The binder covers a mixed patch of its target, made of the exposed faces of several strands, the loop that joins two of them, and a short stretch of helix. The target is a DUF3630 family protein from Thalassomonas, and the binder is a 90-residue minibinder built from four helices. No binding experiment supports what follows: the structures and the outcomes are all computed.

Target sequence: MSQTSPYLPAKLAFPRQQMITLVFNQYWDQEDIEELSGLIFSVLGQASPKNTVTGADREDIHFYWRDRVYMLYFETNSQSCWIEAEMPENTALLAEMFALLAPALS
Starting binder sequence: EEEEEEIERLFIELFELIEEHFDDERQRRFFQYKLLRMYIRFKNRELSREELRRELDRYLAIMELRLGADFREVARRVERVVERFFRLLQ

Computed backbone of the complex, before any changes:
């Protein structure tokens, strides 16, 4: 089941425990973001989109997970994807999120 | 004066490291553009020191993930420069 998408396996890091960074296995464009976010949300379980802000080369997806709000960012020109907590005091909770995402997506 | 020169040297060194180690011209130009924007926003006080550190950490982590072992030596050099810079900003 770990290789069900051409975008996997991904590479993940958790720099200074402040954010989760992801690099997907294949080049992706803005039209692919729905699929990529779907991969992430399927692993997390009980994740639900709250709000999406779309820019020229960036998409910011606000989502609920375990009663907190997080931000999932995509930046097409750098092929970057990362997750932050909306409220700084919830940053420590990213460790649980990383523990789920890293083994499932990598 | 000396601090401003250190900031400039940090970003020049990062520019050069990206030029040397990214083979894809599109990726090189984009990361160099992001570094330039980051430098300008910091100089214009649109980024705090902590915000600058977060952005640098993010892009360095992404570059290390993408390049792997080829970037490891570069990453260590960059880490030393960044650590020196942020200690001086205390």
């Amino acid at each position: 089941m770990s290789q069900t998408s051409p975008y996997l396996p991904a590479k993940l890091a958790f720099p200074r425990q402040q954010m989760i960074t992801l690099v997907f296995n294949q080049y992706w464009d803005q039209e692919d973001i729905e699929e990529l976010s779907g991969l992430i949300f399927s692993v997390l379980g009980q994740a639900s989109p709250k709000n999406t802000v779309t820019g020229a080369d960036r998409e910011d997806i606000h989502f609920y997970w375990r009663d907190r709000v997080y931000m999932l960012y995509f930046e097409t020109n750098s092929q970057s994807c990362w997750i932050e907590a909306e409220m700084p005091e919830n940053t420590a909770l990213l460790a649980e999120m990383f523990a789920l995402l890293a083994p499932a997506l990598s | 004066e000396e601090e401003e020169e250190e900031i400039e040297r940090l970003f020049i060194e990062l520019f050069e490291l990206i030029e040397e180690h990214f083979d894809d011209e599109r990726q090189r130009r984009f990361f160099q553009y992001k570094l330039l924007r980051m430098y300008i926003r910091f100089k214009n006080r649109e980024l705090s020191r902590e915000e600058l550190r977060r952005e640098l950490d993010r892009y360095l982590a992404i570059m290390e993930l993408r390049l792997g072992a080829d970037f490891r030596e570069v990453a260590r050099r960059v880490e030393r420069v960044v650590e020196r810079f942020f200690r001086l900003l205390q």

On the target, the patch takes in strand residues Lys11 to Ala13, Thr21 to Val23, Glu75 and Gln79 to Trp82, plus Glu84. The loop from Pro15 to Met19 lies at one side, and Asn77 and Ser78 supply the helical part. Both greasy and charged groups are therefore on offer.

Helix 3 of the binder does most of the work. Its Leu65 packs on Lys11, Leu12, Ala13 and Val23 and makes a backbone hydrogen bond to Lys11, while Ile62 packs on Thr21 and Ser80. Around them, Asp57 pairs with Arg16, Arg54 with Glu84, and Tyr59 hydrogen-bonds to Glu75. Helix 2 adds Phe30, against Asn77 and Ser78, and Lys34, in a salt bridge with Glu75.

## Trial 1: Arg58Trp and Tyr59His

Two neighbours on helix 3 change together, Arg58Trp and Tyr59His, and the pair is predicted to bind much more weakly than the parent sequence, which stays as it is. In the parent sequence, Arg58 packs on the target's Met19 and Trp82, and Tyr59 hydrogen-bonds to Glu75. Neither new side chain is placed with confidence, so its contacts can't be read. The bulky, uncharged Trp may fit poorly where a long, charged Arg lay, but the trial doesn't separate the two mutations.

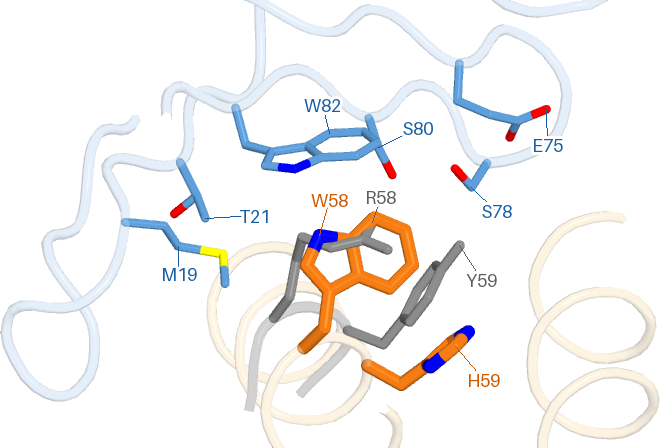
Arg58Trp and Tyr59His, with the old side chains in gray, the new ones in orange, and target residues including Met19, Glu75 and Trp82 in blue. The close-ups each come from a single predicted structure, whose polar contacts are dashed; the description keeps to bonds found in a majority of the models.

## Trial 2: Asp57Ser

Asp57Ser, on helix 3, is predicted to be harmful, and the parent sequence is kept. Asp57 forms a salt bridge with the target's Arg16. Serine is small and carries no charge, so the likely cost is the loss of that pairing, although the model is unsure where the new side chain sits.

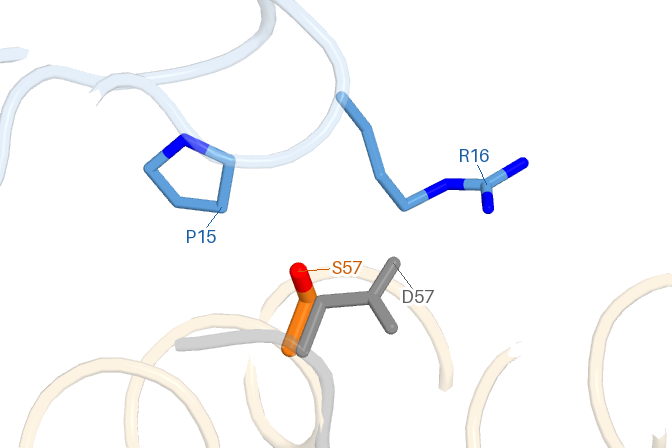
Asp57Ser, shown with the target's Pro15 and Arg16.

## Trial 3: Ile40Gly and Arg66Gln

Here Ile40Gly on helix 2 is combined with Arg66Gln on helix 3. Predicted affinity is higher, and both mutations enter the parent sequence. Residue 40 has no steady contact with the target before or after. Arg66 hydrogen-bonds to the backbone of Ser78 and Gln79; Gln66 keeps the bond to Ser78, gives up the one to Gln79 and packs on Val23. An uncharged side chain may suit the greasy Val23 better, but the gain can't be assigned to either mutation.

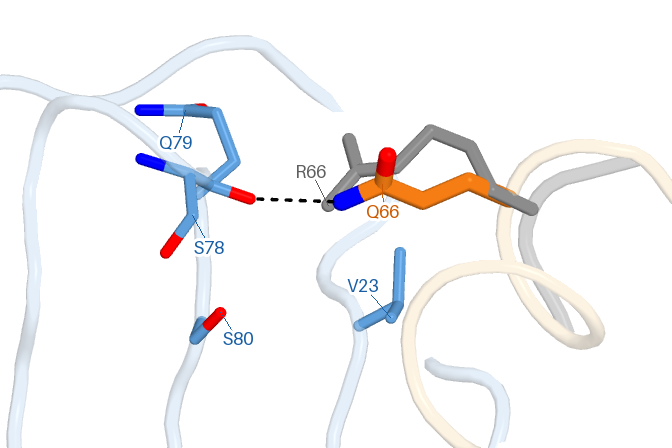
Arg66Gln, shown with the target's Val23, Ser78, Gln79 and Ser80.

## Trial 4: Phe22Val

Phe22Val changes the loop between helices 1 and 2, and the result is predicted to bind much more weakly; Phe22 stays. This residue has no steady contact with the target, and the valine is not confidently placed. The interface therefore doesn't explain the drop. One possibility is that the large aromatic ring helps hold the binder's own fold together.

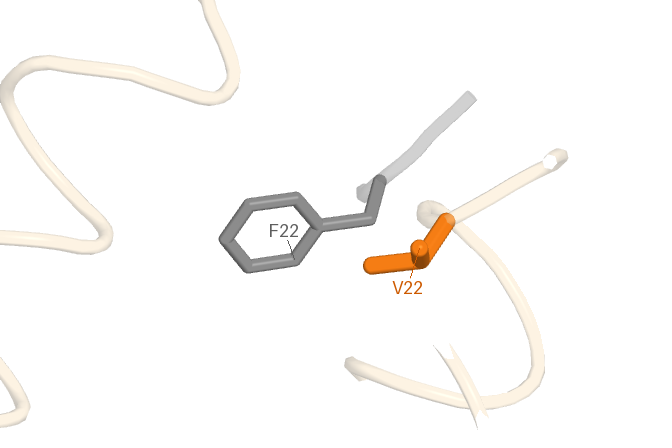
Phe22Val, in a part of the binder with no target residue close enough to be drawn.

## Trial 5: Phe30Asn

With Phe30Asn, on helix 2, predicted affinity increases, and the parent sequence now carries Asn30. The phenylalanine packs on Glu75, Asn77 and Ser78. The asparagine touches only Asn77, but its side chain also hydrogen-bonds to that residue's backbone. Nearby, the binder's Lys34 gains a salt bridge with the target's Asp57. A polar side chain plausibly suits this polar corner better than a greasy ring does.

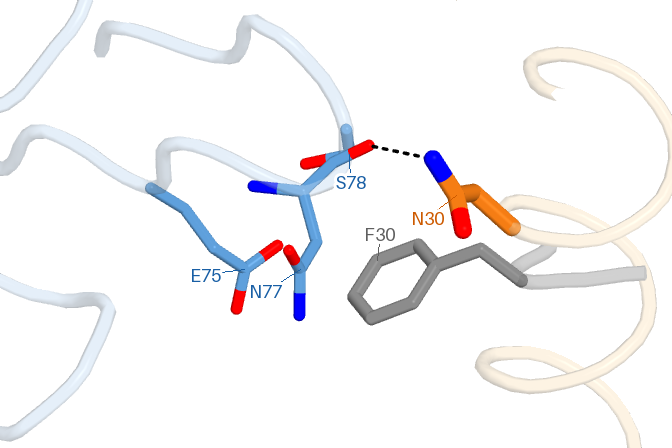
Phe30Asn, shown with the target's Glu75, Asn77 and Ser78.

## Trial 6: Ala61Trp

Ala61Trp puts the largest side chain in place of one of the smallest, in the middle of helix 3. It is predicted to be very harmful, and the parent sequence keeps Ala61, which packs on the target's Pro15. The tryptophan has no reliable position in the model. Its size is the likely problem, since the alanine already sits against the target.

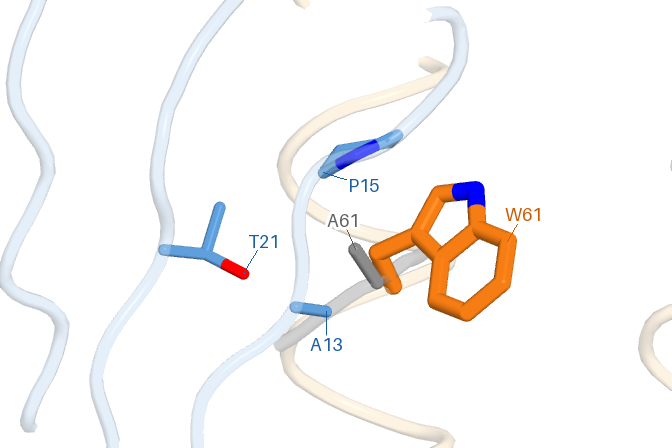
Ala61Trp, shown with the target's Ala13, Pro15 and Thr21.

## Trial 7: Val74Ala

Val74Ala lies on helix 4, and the trimmed side chain is predicted to be helpful, so it is carried forward. Neither valine nor alanine has a steady contact with the target. The contacts leave this gain unexplained.

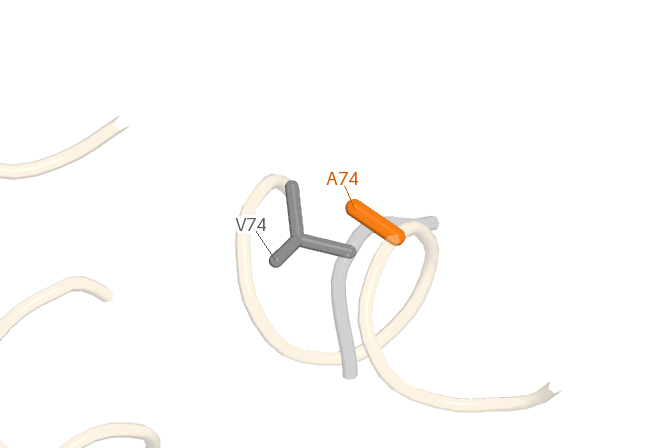
Val74Ala, in a part of helix 4 with no target residue close enough to be drawn.

## Trial 8: Asp57Leu

Asp57Leu returns to the residue that faces Arg16. The mutant is predicted to bind more weakly, and Asp57 remains. Leucine still packs on Arg16 but can't form the salt bridge. The binder's Glu79 now pairs with Arg16 instead, while Arg54 loses its packing on Met19. As with serine at this position, the missing negative charge is a reasonable suspect, and Glu79 doesn't appear to make up for it.

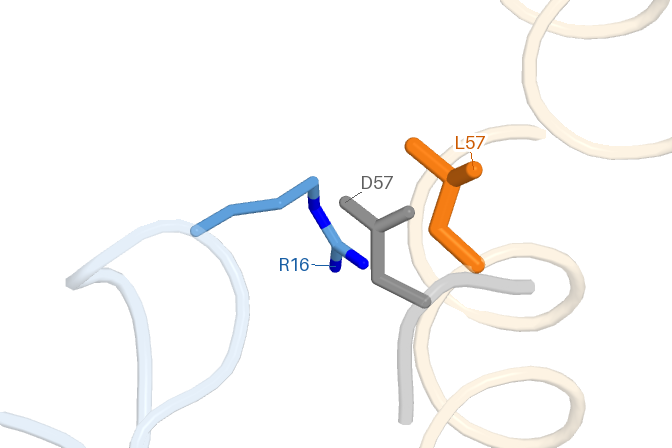
Asp57Leu, shown with the target's Arg16.

## Trial 9: Ala61Ser

Ala61Ser is a far smaller change at position 61 than tryptophan was. Its predicted affinity is higher than that of the parent sequence, which takes on Ser61. The serine keeps the packing on Pro15, also packs on Thr21 and hydrogen-bonds to it. A small polar side chain probably fits here because it adds a bond while adding little bulk.

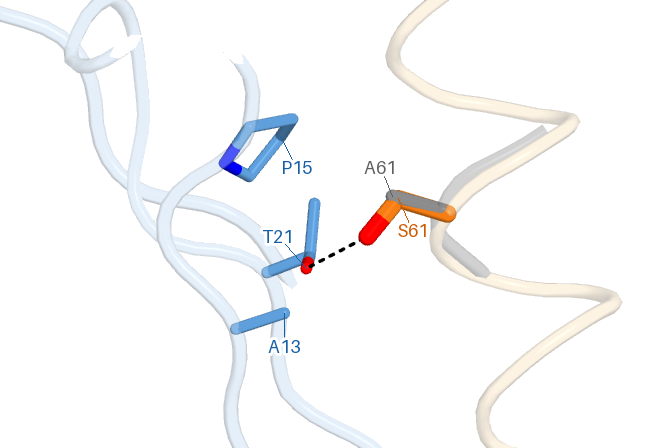
Ala61Ser, shown with the target's Ala13, Pro15 and Thr21.

## Trial 10: Phe31Leu and Leu65Ala

Phe31Leu on helix 2 and Leu65Ala on helix 3 are made together, and predicted affinity decreases sharply; neither is kept. Phe31 packs on Ser78. Leu65 has much more to lose: it packs on Lys11, Leu12, Ala13, Thr21 and Val23, and its backbone hydrogen-bonds to Lys11. Neither replacement is confidently placed. Alanine is too small to fill leucine's space, which may account for much of the loss, though the mutations are not tested apart.

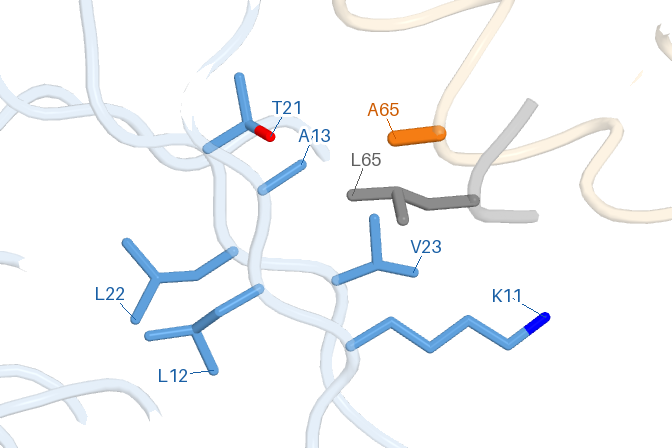
Leu65Ala, shown with target residues including Lys11, Leu12, Ala13 and Val23.

## Trial 11: Phe31Trp and Asp57Ile

Phe31Trp on helix 2 joins Asp57Ile on helix 3. The double mutant is predicted to bind more tightly, and both mutations are carried forward. Trp31 packs on Ser78, as Phe31 did. Ile57 gives up the salt bridge with Arg16 but packs on Pro15, Arg16 and Met19, a wider footing than Leu57 had. Arg58 gains a salt bridge with Glu84, while Lys34 loses its salt bridge with the target's Asp57 and its packing on Glu75, and Arg53 no longer packs on Arg16. The broader greasy contact may offset the lost charge, but Trp31 could equally be responsible.

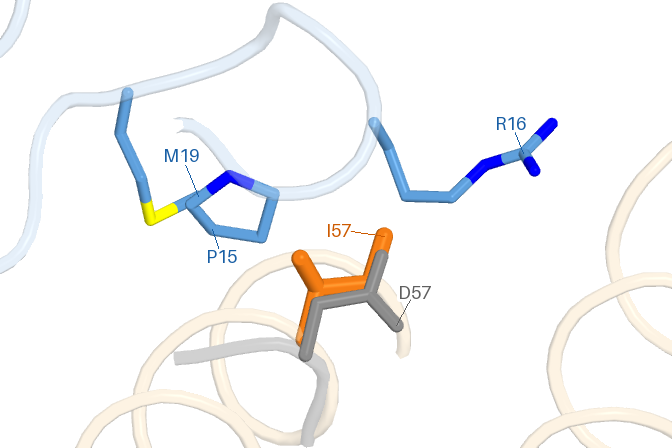
Asp57Ile, shown with the target's Pro15, Arg16 and Met19.

## Trial 12: Tyr59Ser

Tyr59Ser, on helix 3, is predicted to be harmless, with affinity about level with the parent sequence, which keeps its tyrosine. Tyr59 hydrogen-bonds to Glu75, whereas Ser59 has no steady contact with the target. Ile57 also loses its packing on Met19, and Arg58 its salt bridge with Glu84. These contacts seem to contribute little to the prediction, at least in this setting.

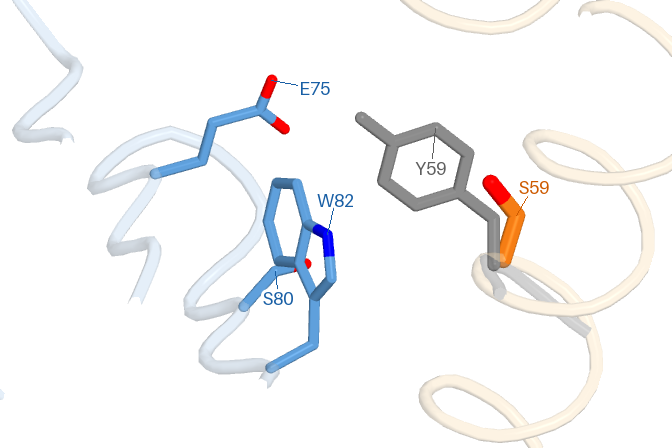
Tyr59Ser, shown with the target's Glu75, Ser80 and Trp82.

## Trial 13: Lys34Ala and Phe86Leu

Lys34Ala on helix 2 is paired with Phe86Leu on helix 4. Together they are predicted to be harmful, and the parent sequence is unchanged. Lys34 packs on Ser78 and forms a salt bridge with Glu75; Ala34 makes only marginal contact with Glu75 and Asn77. Residue 86 goes from no steady contact to a slight touch on Arg16. Asn30 loses its hydrogen bond to the Asn77 backbone, and Arg58 its salt bridge with Glu84. Arg37 gains a salt bridge with the target's Asp57, but Arg41 now sits near the target's Arg58, a like charge. Losing the positive charge opposite Glu75 is a plausible cause, though Phe86Leu may share the blame.

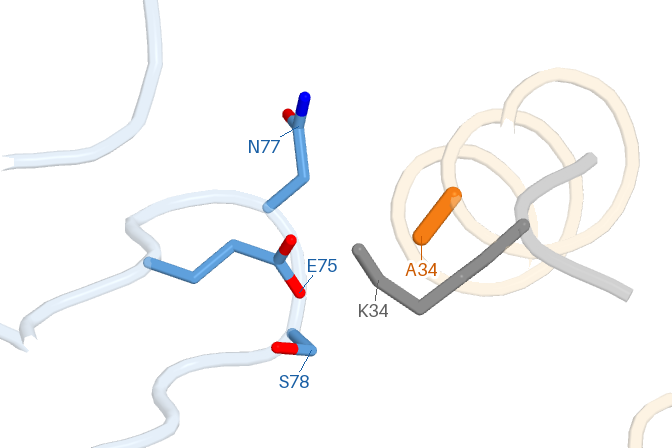
Lys34Ala, shown with the target's Glu75, Asn77 and Ser78.

## Trial 14: Leu10His and Glu16Arg

Both mutations, Leu10His and Glu16Arg, fall on helix 1, away from the target. Predicted affinity is lower, and neither is adopted. The two positions have no steady target contact before or after. At the interface, Arg58 switches its salt bridge from Glu84 to Glu75, and Tyr59 loses its hydrogen bond to Glu75. Tyr59Ser lost that bond and the Glu84 pairing without a predicted cost, so these shifts don't readily explain the drop.

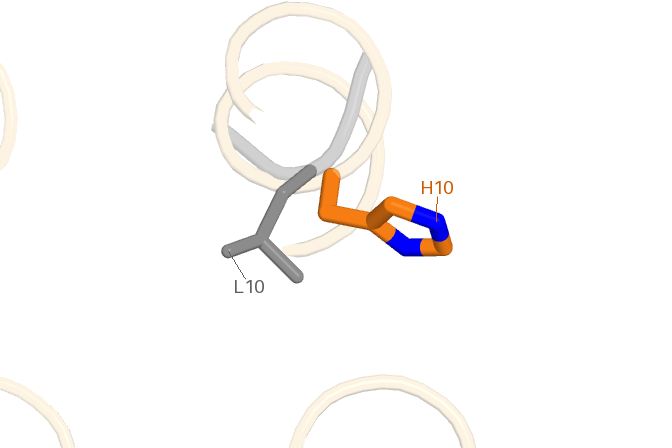
Leu10His, on helix 1, with no target residue close enough to be drawn.

## Trial 15: Glu83Ile

Glu83Ile, on helix 4, leaves predicted affinity about where it was, and the parent sequence retains Glu83. The glutamate packs on Arg16 and forms a salt bridge with it; the isoleucine keeps only the packing. Continued contact may compensate for the lost charge pairing.

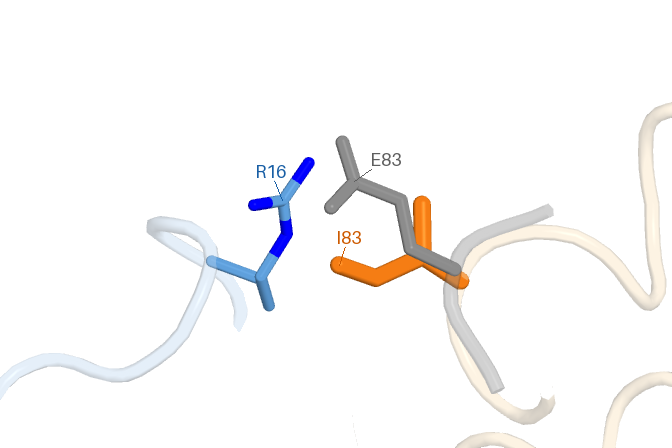
Glu83Ile, shown with the target's Arg16.

## Trial 16: Lys34Gln and Leu65Val

Lys34Gln on helix 2 and Leu65Val on helix 3 are introduced together. The pair is predicted to bind much more weakly, and the parent sequence stands. Gln34 loses the salt bridge with Glu75 and has only faint contact with the target's Asp57, Glu75 and Asn77. Val65 packs on Ala13, Pro15 and Thr21 but loses Lys11, Leu12, Leu22 and Val23, along with the backbone hydrogen bond to Lys11. Ile57 also loses Met19, and Ser61 its packing on Thr21. New salt bridges, from Arg37 to the target's Asp57 and from Glu79 to Arg16, don't rescue the prediction. Valine's smaller side chain and glutamine's missing charge are both credible causes.

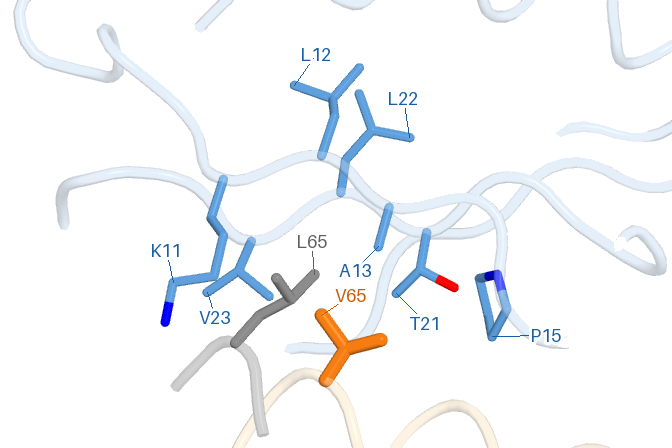
Leu65Val, shown with target residues including Lys11, Leu12, Ala13, Leu22 and Val23.

## Trial 17: Glu16Arg

Glu16Arg is now tried alone, and it is predicted to be harmless: affinity is about the same, and Glu16 is retained. Neither side chain has a steady contact with the target. Since this mutation costs little by itself, Leu10His becomes the likelier source of the drop seen when the two were combined.

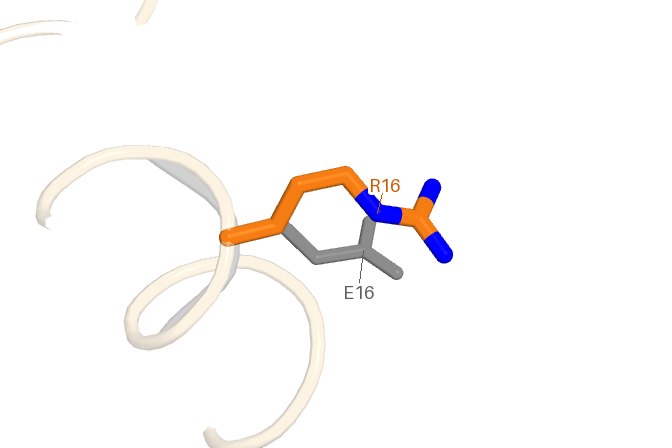
Glu16Arg, on helix 1, with no target residue close enough to be drawn.

## Trial 18: Ile57Pro

Ile57Pro places a proline within helix 3. The mutant is predicted to bind much more weakly, and Ile57 remains. Isoleucine packs on Pro15, Arg16 and Met19, while proline only grazes Arg16. Arg54 loses its hydrogen bond to Gln18, and Glu83 its salt bridge with Arg16. Proline generally disrupts helices, which would fit losses beyond the mutated residue.

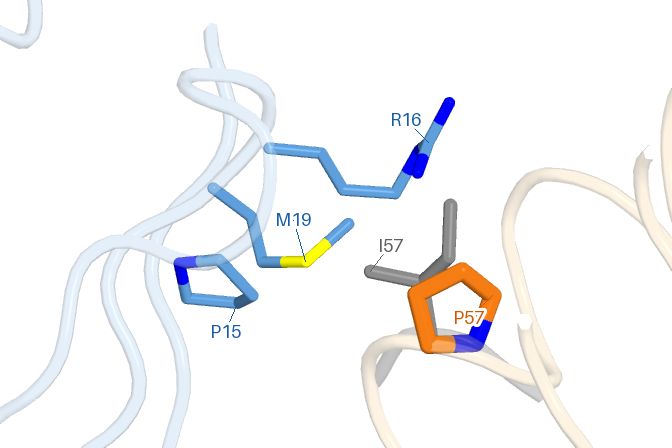
Ile57Pro, shown with the target's Pro15, Arg16 and Met19.

## Trial 19: Phe22Val and Ile62Phe

Phe22Val, in the loop, returns alongside Ile62Phe on helix 3. Predicted affinity decreases, and both are left out. Phe62 reaches more of the target than Ile62, adding Val23, Cys81 and Trp82 to Thr21 and Ser80. Meanwhile Asn30 loses its contacts with Asn77, and Trp31 its packing on Ser78. Phe22Val was harmful alone in an earlier parent sequence, so it may be the cause here too; Ile62Phe remains unjudged.

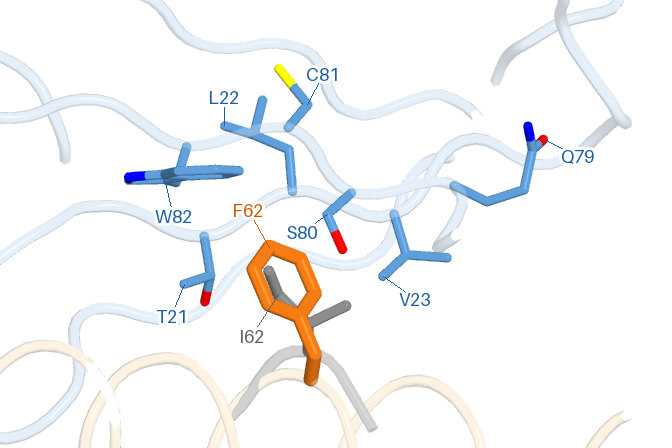
Ile62Phe, shown with target residues including Thr21, Val23, Ser80, Cys81 and Trp82.

## The final design

The best design is the parent sequence as it stood after Phe31Trp and Asp57Ile. It differs from the start by Phe30Asn, Phe31Trp, Ile40Gly, Asp57Ile, Ala61Ser, Arg66Gln and Val74Ala, and its predicted affinity is much higher.

Final binder sequence: EEEEEEIERLFIELFELIEEHFDDERQRRNWQYKLLRMYGRFKNRELSREELRRELIRYLSIMELQLGADFREAARRVERVVERFFRLLQ

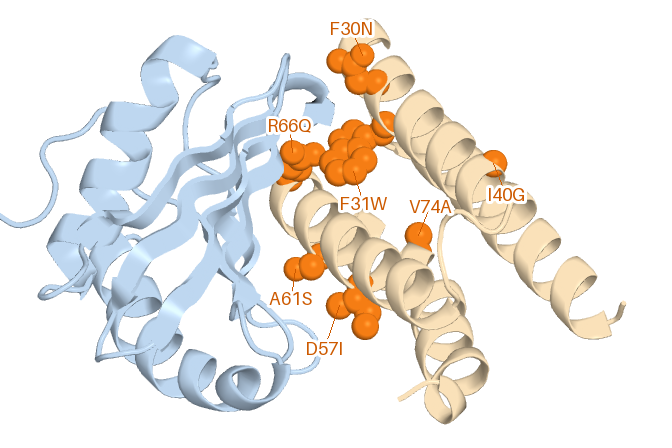
The whole final complex, with the target in pale blue, the binder in pale orange, and the side chains that differ from the start as orange spheres.

## What this target wants from a binder

The predictions favor a helix laid across the strands, with a leucine at 65 filling the greasy groove around Leu12, Ala13 and Val23. Both smaller replacements there came with large predicted losses, though always beside a second mutation. Position 61 calls for something small, and serine, able to bond with Thr21, looks better than alanine; tryptophan should be avoided.

Near Asn77 and Ser78, a polar asparagine at 30 is favored over phenylalanine. Lysine at 34 suits the acidic Glu75, and both uncharged replacements accompanied losses, again in company. Glutamine at 66 and tryptophan at 31 belong to successful pairs, so their own worth is unproven.

Position 57, beside Arg16, is subtler. Serine and leucine were each worse than aspartate, yet isoleucine arrived in a better design together with Trp31. An acid or isoleucine is defensible there; proline is not. Tyr59 and the charge of Glu83 appear dispensable.

Finally, contacts aren't everything. Phe22 is best left alone although it doesn't touch the target, and Leu10 probably is too, while Val74Ala helps from a distance for reasons the contacts don't show.